Interviewer: The target is an anti-sigma factor antagonist: MEIEHRKDVKADIMTVKGRMDAITTAEFDKKIEEIIQQKGNTIIVDFSGLDYISSAGLRSILSASKKLKGKGGTIILTALKDVVRDVFEISGFSSILTIHESVEKALVEI

The starting antibody Fv, numbered sequentially along each chain, is: VH: EVQLVESGGGLIQPGGSLRLSCVVSGFTVSSYAMSWIRQAPGKGLEWVSVIYKSGYTFYADSVKGRFTISRDSSQNTLYLQMNSLRAEDTAVYYCARVERAFHAWGQGTLVTVSS VL: DIQMTQSPSPLSASVGDRVTITCQASQDVDNSANWYQQKPGKAPKLLIHDASTLEAGVPSRFSGSGSGTDFTFTISSLQPEDIATYYCQQLFDFQFTFGGGTKVEIK

Predicted structure:
């Protein structure tokens, strides 16, 4: 799993590539915590390169969302594809989280 | 009208193999996630397997490596291939269409694994 | 795996009683919990999805609430036709696990 981070005027943008599973979620969690400690409160996640997500990955995202919400912030997901989109539909993440088709769309809406 | 009809259950010895079928109508089998659920006599419901619209599959730990879920859109049929059957696999097997829950169920087919 | 623990099991009540069944998830499942009714010899029937959304055609005496790890299913006034086994289920992750079931009987 590869994570890139850039700061935009409106949000911190994380690009996640590869697999998000029990082995790799610690890197995602660490990055979320770093952004929060740097006073980031809106995080946009670009999942266009995410090919797989496990139960551990889903839980990591839920945990990040609740942590940010508790601090007055938010996490926004973007660009879900293929099996990842199917998993998010069944799990009901679209009723819990804001999901947009692209990072650009998410930036317009905030 | 949405209908799901399971078949292929029966009596089999331990170590044997059996394939269950679930013929669906009123929708295309590949347009929804589909699941198998089982219930041992006098016991509760146990989820067995799911196949997503994308074709991605998951299994309960108790059946992983022995059971294979699949589908055939031309026959509008969901399958469960069960190998290396054990006595504890004895159950009524249901198929279900998955959305935010298991909204539509079949009537079930009985599999008995006994010496 | 996410375990779902139901209580009580079994449950006896009188017609007209308020019946409450609880379900506890071993991990946070947000609102991704469902409730099913199963009468003897029949397939399960969905009653409630997304913790509190009543399925179409289900009587209003059935309700659900909760989020995270703690979920409650209520029959506001038990009717004779409500004799059944009730199951909770999580759909948060790929394992779609069920609770152990609560058999509701009339005293």
């Amino acid at each position: 799993m590869e994570i890139e981070h850039r700061k935009d005027v409106k949000a911190d943008i994380m690009t996640v590539k590869g697999r998000m599973d029990a082995i790799t979620t610690a890197e995602f969690d660490k990055k979320i915590e770093e952004i929060i400690q740097q006073k980031g409160n809106t995080i946009i996640v670009d999942f266009s390169g995410l090919d797989y997500i496990s139960s551990a990955g889903l839980r990591s995202i839920l945990s990040a969302s609740k942590k940010l919400k508790g601090k007055g912030g938010t996490i926004i997901l973007t660009a879900l594809k293929d099996v990842v989109r199917d998993v998010f539909e069944i799990s009901g993440f679209s009723s819990i989280l804001t999901i947009h088709e692209s990072v650009e769309k998410a930036l317009v809406e905030i | 009208e949405v209908q799901l009809v399971e078949s292929g259950g029966g009596l089999i010895q331990p170590g044997g193999s059996l394939r269950l079928s679930c013929v669906v109508s009123g929708f295309t089998v590949s347009s929804y996630a589909m699941s198998w659920i089982r219930q041992a006599p006098g016991k509760g419901l146990e989820w067995v397997s799911v196949i997503y619209k994308s074709g991605y599959t998951f299994y309960a730990d108790s059946v992983k490596g022995r059971f294979t879920i699949s589908r055939d859109s031309s026959q509008n049929t969901l399958y469960l291939q069960m190998n290396s059957l054990r006595a504890e696999d004895t159950a009524v097997y249901y198929c279900a269409r998955v959305e935010r829950a298991f909204h539509a169920w079949g009537q079930g087919t009985l599999v008995t694994v006994s010496s | 795996d996410i375990q779902m623990t139901q209580s009580p099991s079994p449950l006896s009540a009188s017609v007209g009683d308020r019946v409450t069944i609880t379900c506890q998830a071993s991990q946070d499942v947000d609102n991704s919990a469902n409730w099913y009714q199963q009468k003897p010899g029949k397939a399960p029937k969905l009653l409630i999805h997304d913790a509190s959304t009543l399925e179409a055609g289900v009587p209003s005496r059935f309700s659900g609430s909760g989020s995270g790890t703690d979920f409650t299913f209520t029959i506001s006034s038990l009717q004779p036709e409500d004799i059944a086994t009730y199951y909770c289920q999580q759909l948060f992750d790929f394992q779609f696990t069920f609770g152990g079931g609560t058999k509701v009987e009339i005293k």

Designer: Every structure and binding outcome here is a computed prediction, not a measurement.

Interviewer: VH K53 rests against target D86 and forms a salt bridge with target E89. Does the VH K53T variant gain or lose predicted affinity?

Designer: It loses a great deal. The antibody has no reliable placement, so there are no new contacts to read. Threonine is short and uncharged, and probably cannot replace lysine beside these acidic residues.

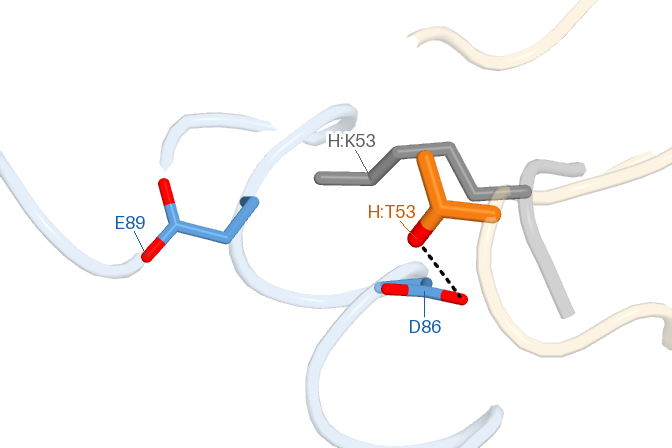
VH K53T beside target D86 and E89, with the old side chain gray, the new one orange and target residues blue. In every panel, a dashed line is a polar contact in that particular model; the description keeps to bonds found in a majority of the models.

Interviewer: VH S54 touches target V83 and hydrogen-bonds to target D86 through both backbone and side chain. Would VH S54T be a stronger or weaker candidate?

Designer: Far weaker, the prediction suggests, and its position on the target becomes uncertain. Threonine keeps a hydroxyl, but branching so near the backbone may disturb the hydrogen-bond geometry.

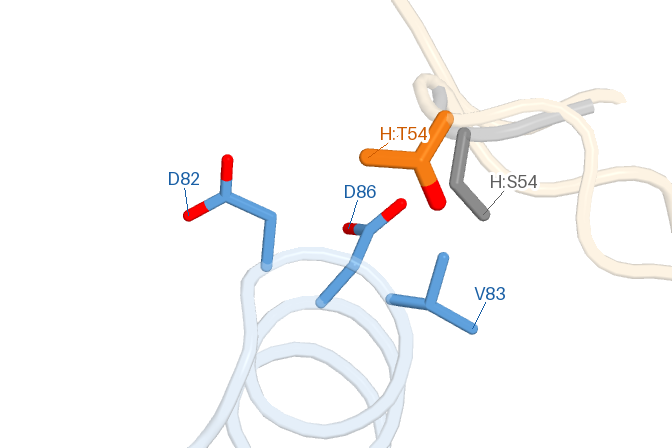
VH S54T with target D82, V83 and D86.

Interviewer: VL L91 lies against target I90. Good or bad for binding: VL L91S?

Designer: Neither, as modelled, so the baseline keeps leucine. Serine only grazes target I90 and S91, which suggests that leucine's contact contributes little.

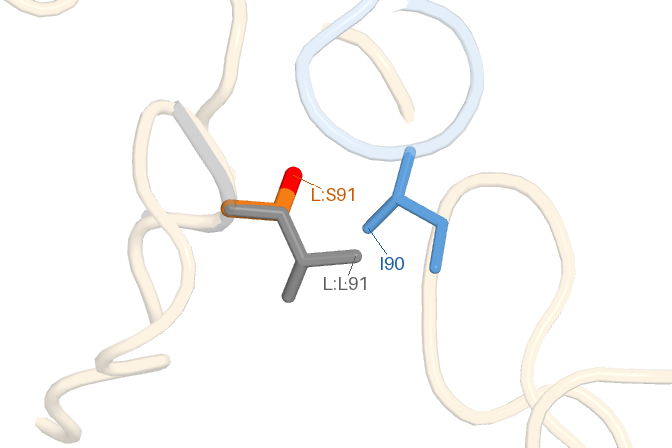
VL L91S with target I90.

Interviewer: VL F92 nestles among target L58, R59, L62 and F93, and its backbone hydrogen-bonds to target S91. Tell me whether VL F92S gains or loses affinity.

Designer: It is predicted to lose heavily, with no dependable bound arrangement. A small polar serine presumably cannot cover the largely hydrophobic patch that the ring occupies.

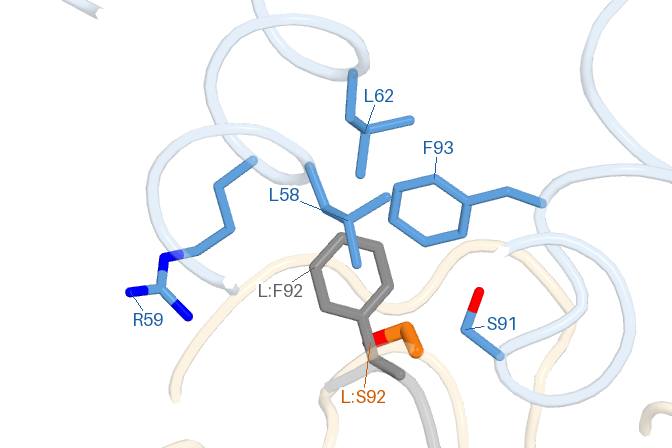
VL F92S with target L58, R59, L62, S91 and F93.

Interviewer: VL F94 leans on target S54. Would VL F94T make a stronger or weaker candidate?

Designer: Stronger, by the prediction, and it becomes the baseline. Threonine hydrogen-bonds to target S55 through backbone and side chain, and touches target V87. A small hydroxyl-bearing residue seems to suit this serine-rich spot better than a large ring.

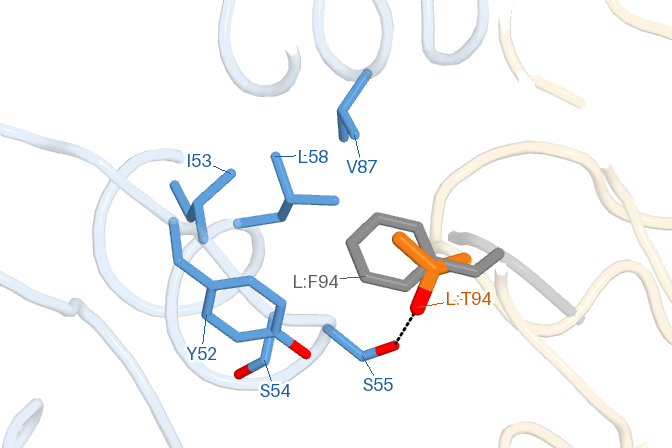
VL F94T with target Y52, I53, S54, S55, L58 and V87.

Interviewer: In this baseline, VH K53 still pairs with target E89. Is VH K53H good or bad for binding?

Designer: Bad, as computed, so lysine stays. Histidine makes a backbone hydrogen bond to target D86, but the salt bridge goes. VH R100 also loses its bond to target S91, and VL T94 its contact with target V87. Histidine is mostly neutral, so, like threonine, it probably lacks the charge and reach needed here.

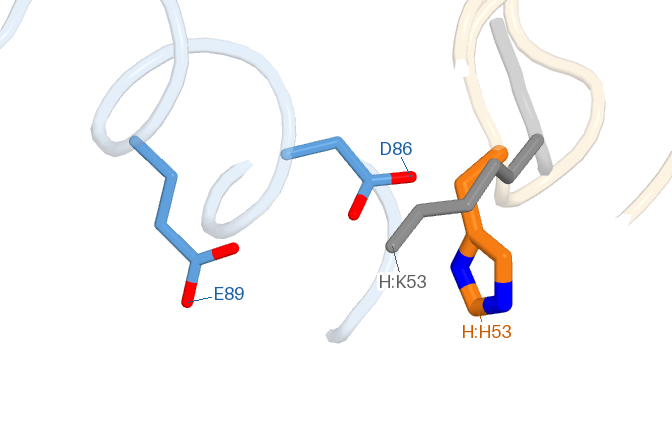
VH K53H with target D86 and E89.

Interviewer: The next variant combines VL D28Y and VL F92Q. VL D28 has a backbone hydrogen bond to target R59, touches target L62 and pairs with target K66, while VL F92 fills its hydrophobic patch. Is affinity gained or lost?

Designer: Predicted affinity falls, and neither edit is kept. Both new residues touch target L62, and VL Q92 hydrogen-bonds with target S91, but these positions give up target L58, R59, K66 and F93. VL D93 trades its bond to target S55 for a salt bridge with target R59. Losing the VL F92 ring is a plausible cause, though the two edits cannot be separated.

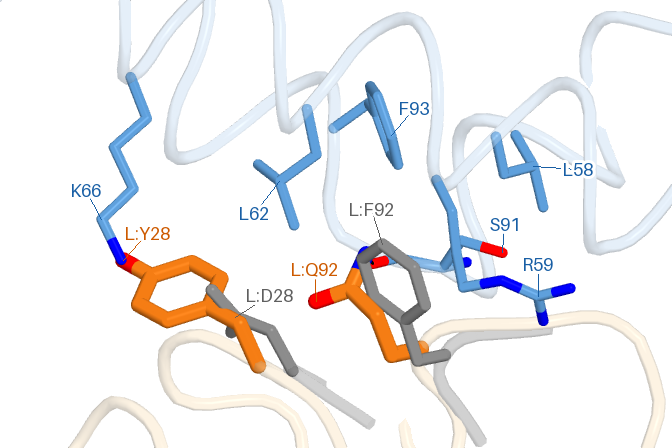
VL D28Y and F92Q with target L58, R59, L62, K66, S91 and F93.

Interviewer: VH R100 hydrogen-bonds to the backbone of target I90 and S91. Would VH R100Y be a stronger or weaker candidate?

Designer: Much weaker in the prediction, with no trustworthy placement. Those target residues end a helix, where exposed carbonyls welcome a positive hydrogen-bond donor. A rigid, neutral tyrosine probably cannot do that job.

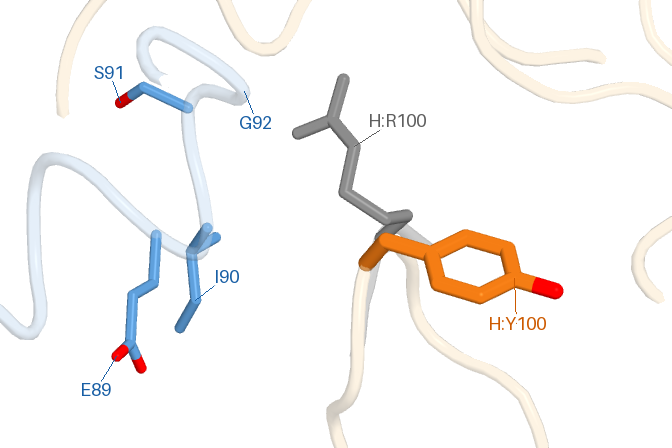
VH R100Y, laid onto the earlier design's pose, with target E89, I90, S91 and G92.

Interviewer: Now VH R100Y comes with VL D28N, which removes the charge facing target K66. Good or bad for binding?

Designer: Very bad, as predicted, and the baseline stands. The complex is again uncertain. Replacing the arginine is enough for a large loss by itself, so this says little about VL D28N.

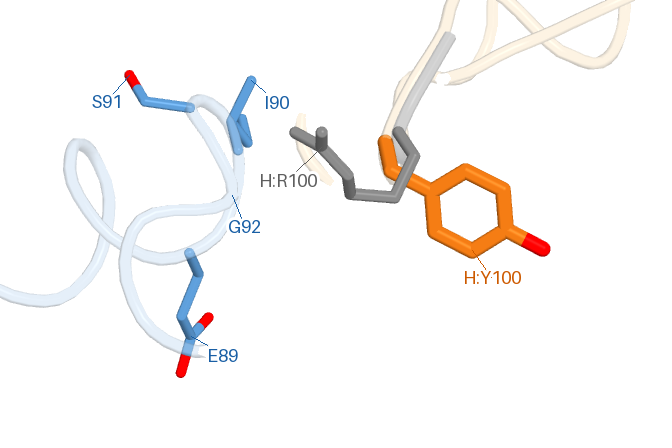
VH R100Y in the paired variant, laid onto the earlier design's pose, with target E89, I90, S91 and G92.

Interviewer: VH S54 still holds target D86 through backbone and hydroxyl. Tell me whether VH S54K gains or loses affinity.

Designer: It loses predicted affinity. Lysine keeps the backbone bond and lies along target D82 and V83, while several contacts shift elsewhere. It forms no salt bridge despite its acidic neighbours, and the added packing apparently fails to repay the missing hydroxyl bond.

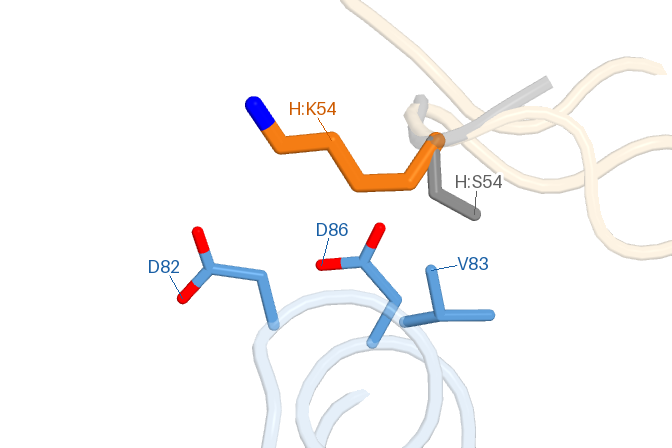
VH S54K with target D82, V83 and D86.

Interviewer: VL Q27 touches target R59 and hydrogen-bonds to it. Is VL Q27E a stronger or weaker candidate?

Designer: Neither; it is modelled as about equivalent, and glutamine stays. Glutamate still touches target R59, but without the hydrogen bond or a salt bridge, and VH R100 loses its bond to target S91. The contacts don't explain why these losses cost so little.

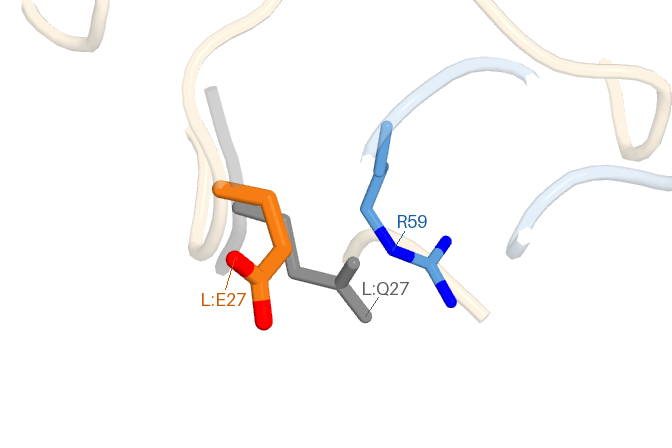
VL Q27E with target R59.

Interviewer: Back to VH S54 and its hydrogen bonds to target D86. Good or bad for binding: VH S54R?

Designer: Bad, according to the prediction. Arginine keeps the backbone bond and even forms salt bridges with target D82 and D86. However, VH R100 and VL D93 lose their bonds to target S91 and S55, respectively. Taken with threonine and lysine, this suggests that serine's compact fit matters more than added charge.

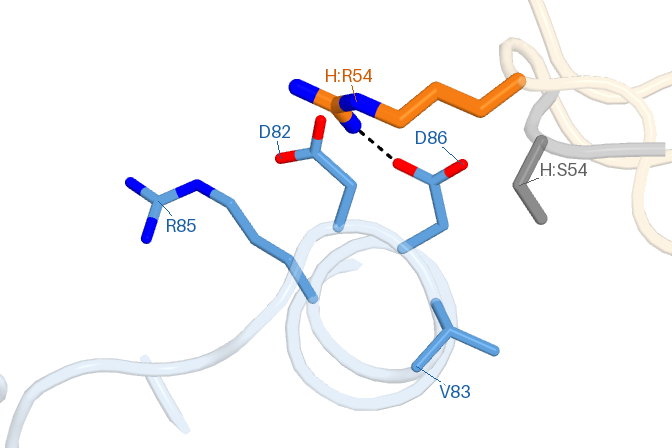
VH S54R with target D82, V83, R85 and D86.

Interviewer: VH Y52 lies across target D86, V87 and I90. Does VH Y52N gain or lose affinity?

Designer: A large loss is predicted, and no convincing complex emerges. Asparagine is probably too small and polar to cover this face of the helix as the ring does.

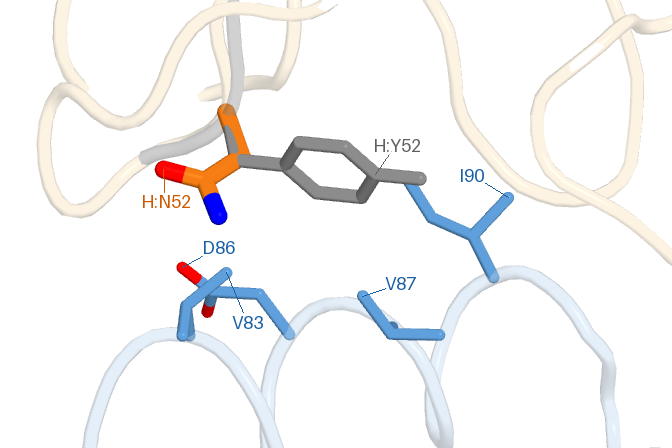
VH Y52N, laid onto the earlier design's pose, with target V83, D86, V87 and I90.

Interviewer: In the baseline, VL D30 touches target I96. Would VL D30Y be a stronger or weaker candidate?

Designer: Stronger, as modelled, so it joins VL F94T in the baseline. Tyrosine contacts both target L62 and I96, although VL D28 loses its salt bridge with target K66. An aromatic ring likely suits this hydrophobic surface better than a carboxylate.

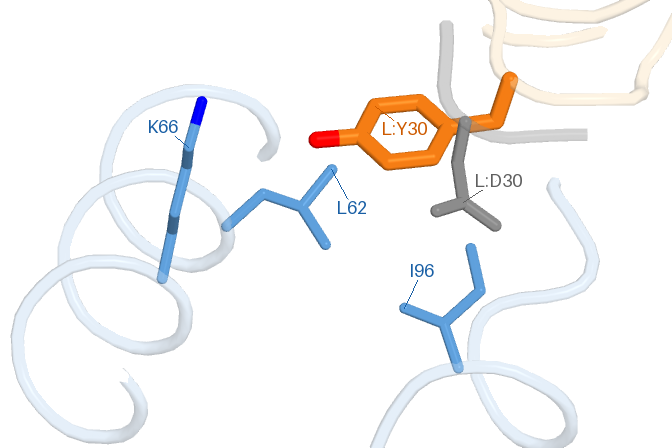
VL D30Y with target L62, K66 and I96.

Interviewer: VL N31 has no consistent target contact, and VL S32 only brushes target S91. Good or bad for binding: VL N31F with VL S32T?

Designer: Good, the prediction says, and both enter the baseline. VL F31 settles against target G92 and F93, and VL T32 and Y30 also meet target F93. VH R100 exchanges its bond to target I90 for contact with target G92, while VH Y52 and Y56 lose some packing. Fuller burial of target F93 may explain the gain, but neither edit can be credited alone.

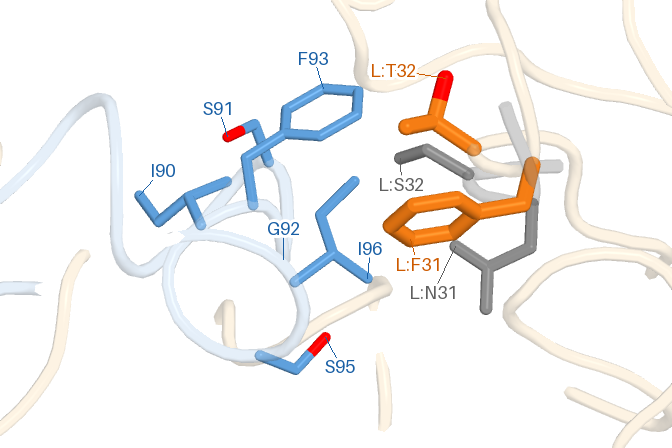
VL N31F and S32T with target I90, S91, G92, F93, S95 and I96.

Interviewer: VH F58 sits against target Y52 and V83. Tell me whether VH F58N gains or loses affinity.

Designer: Neither; predicted affinity is about unchanged, and phenylalanine stays. Asparagine makes no lasting contact, but VH Y56 picks up target Y52 and VL D93 hydrogen-bonds to target S55, which may compensate.

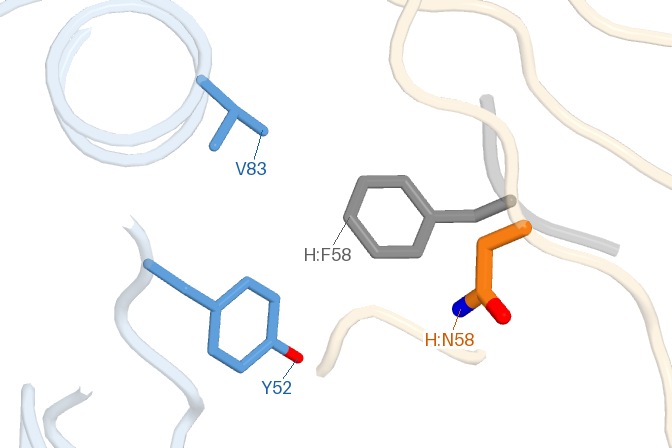
VH F58N with target Y52 and V83.

Interviewer: Which design comes out best overall?

Designer: The one carrying VL D30Y, N31F, S32T and F94T, with VH unchanged. It is predicted to bind far better than the start, with a confidently modelled interface. Its sequence is: VH: EVQLVESGGGLIQPGGSLRLSCVVSGFTVSSYAMSWIRQAPGKGLEWVSVIYKSGYTFYADSVKGRFTISRDSSQNTLYLQMNSLRAEDTAVYYCARVERAFHAWGQGTLVTVSS VL: DIQMTQSPSPLSASVGDRVTITCQASQDVYFTANWYQQKPGKAPKLLIHDASTLEAGVPSRFSGSGSGTDFTFTISSLQPEDIATYYCQQLFDTQFTFGGGTKVEIK

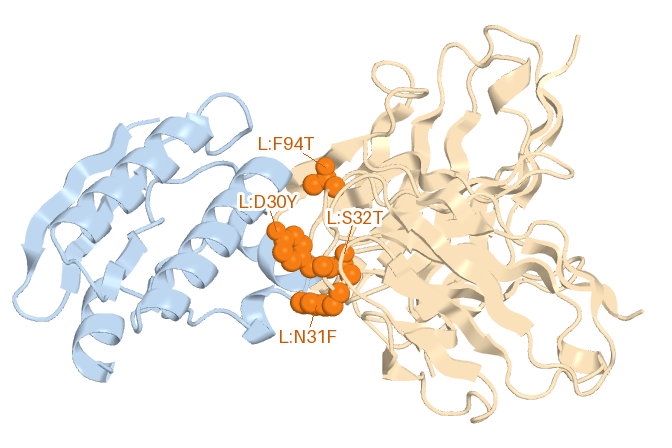
The whole final complex, with the target pale blue, the binder pale orange and side chains that differ from the start as orange spheres.

Interviewer: So what does this target want from a binder?

Designer: The predictions favor aromatic cover over the hydrophobic patch around target L58, L62 and F93. VL F92 anchors it, and VL Y30 and the VL F31 and T32 pair extend it. At VL 94 they prefer small, polar threonine to phenylalanine, though its contacts don't persist in the final model.

Along the helix bearing target D86, E89 and I90, they favor a ring at VH Y52, a long positive side chain at VH K53 and a small, unbranched hydroxyl residue at VH S54. At the helix end, near target G92, they prefer VH R100 to tyrosine. VL 27, VL 91 and VH 58 each tolerate the substitution tried.

They argue against shrinking VH Y52 or VL F92 to polar residues, neutralizing VH K53 or R100, and enlarging VH S54, even when that adds salt bridges.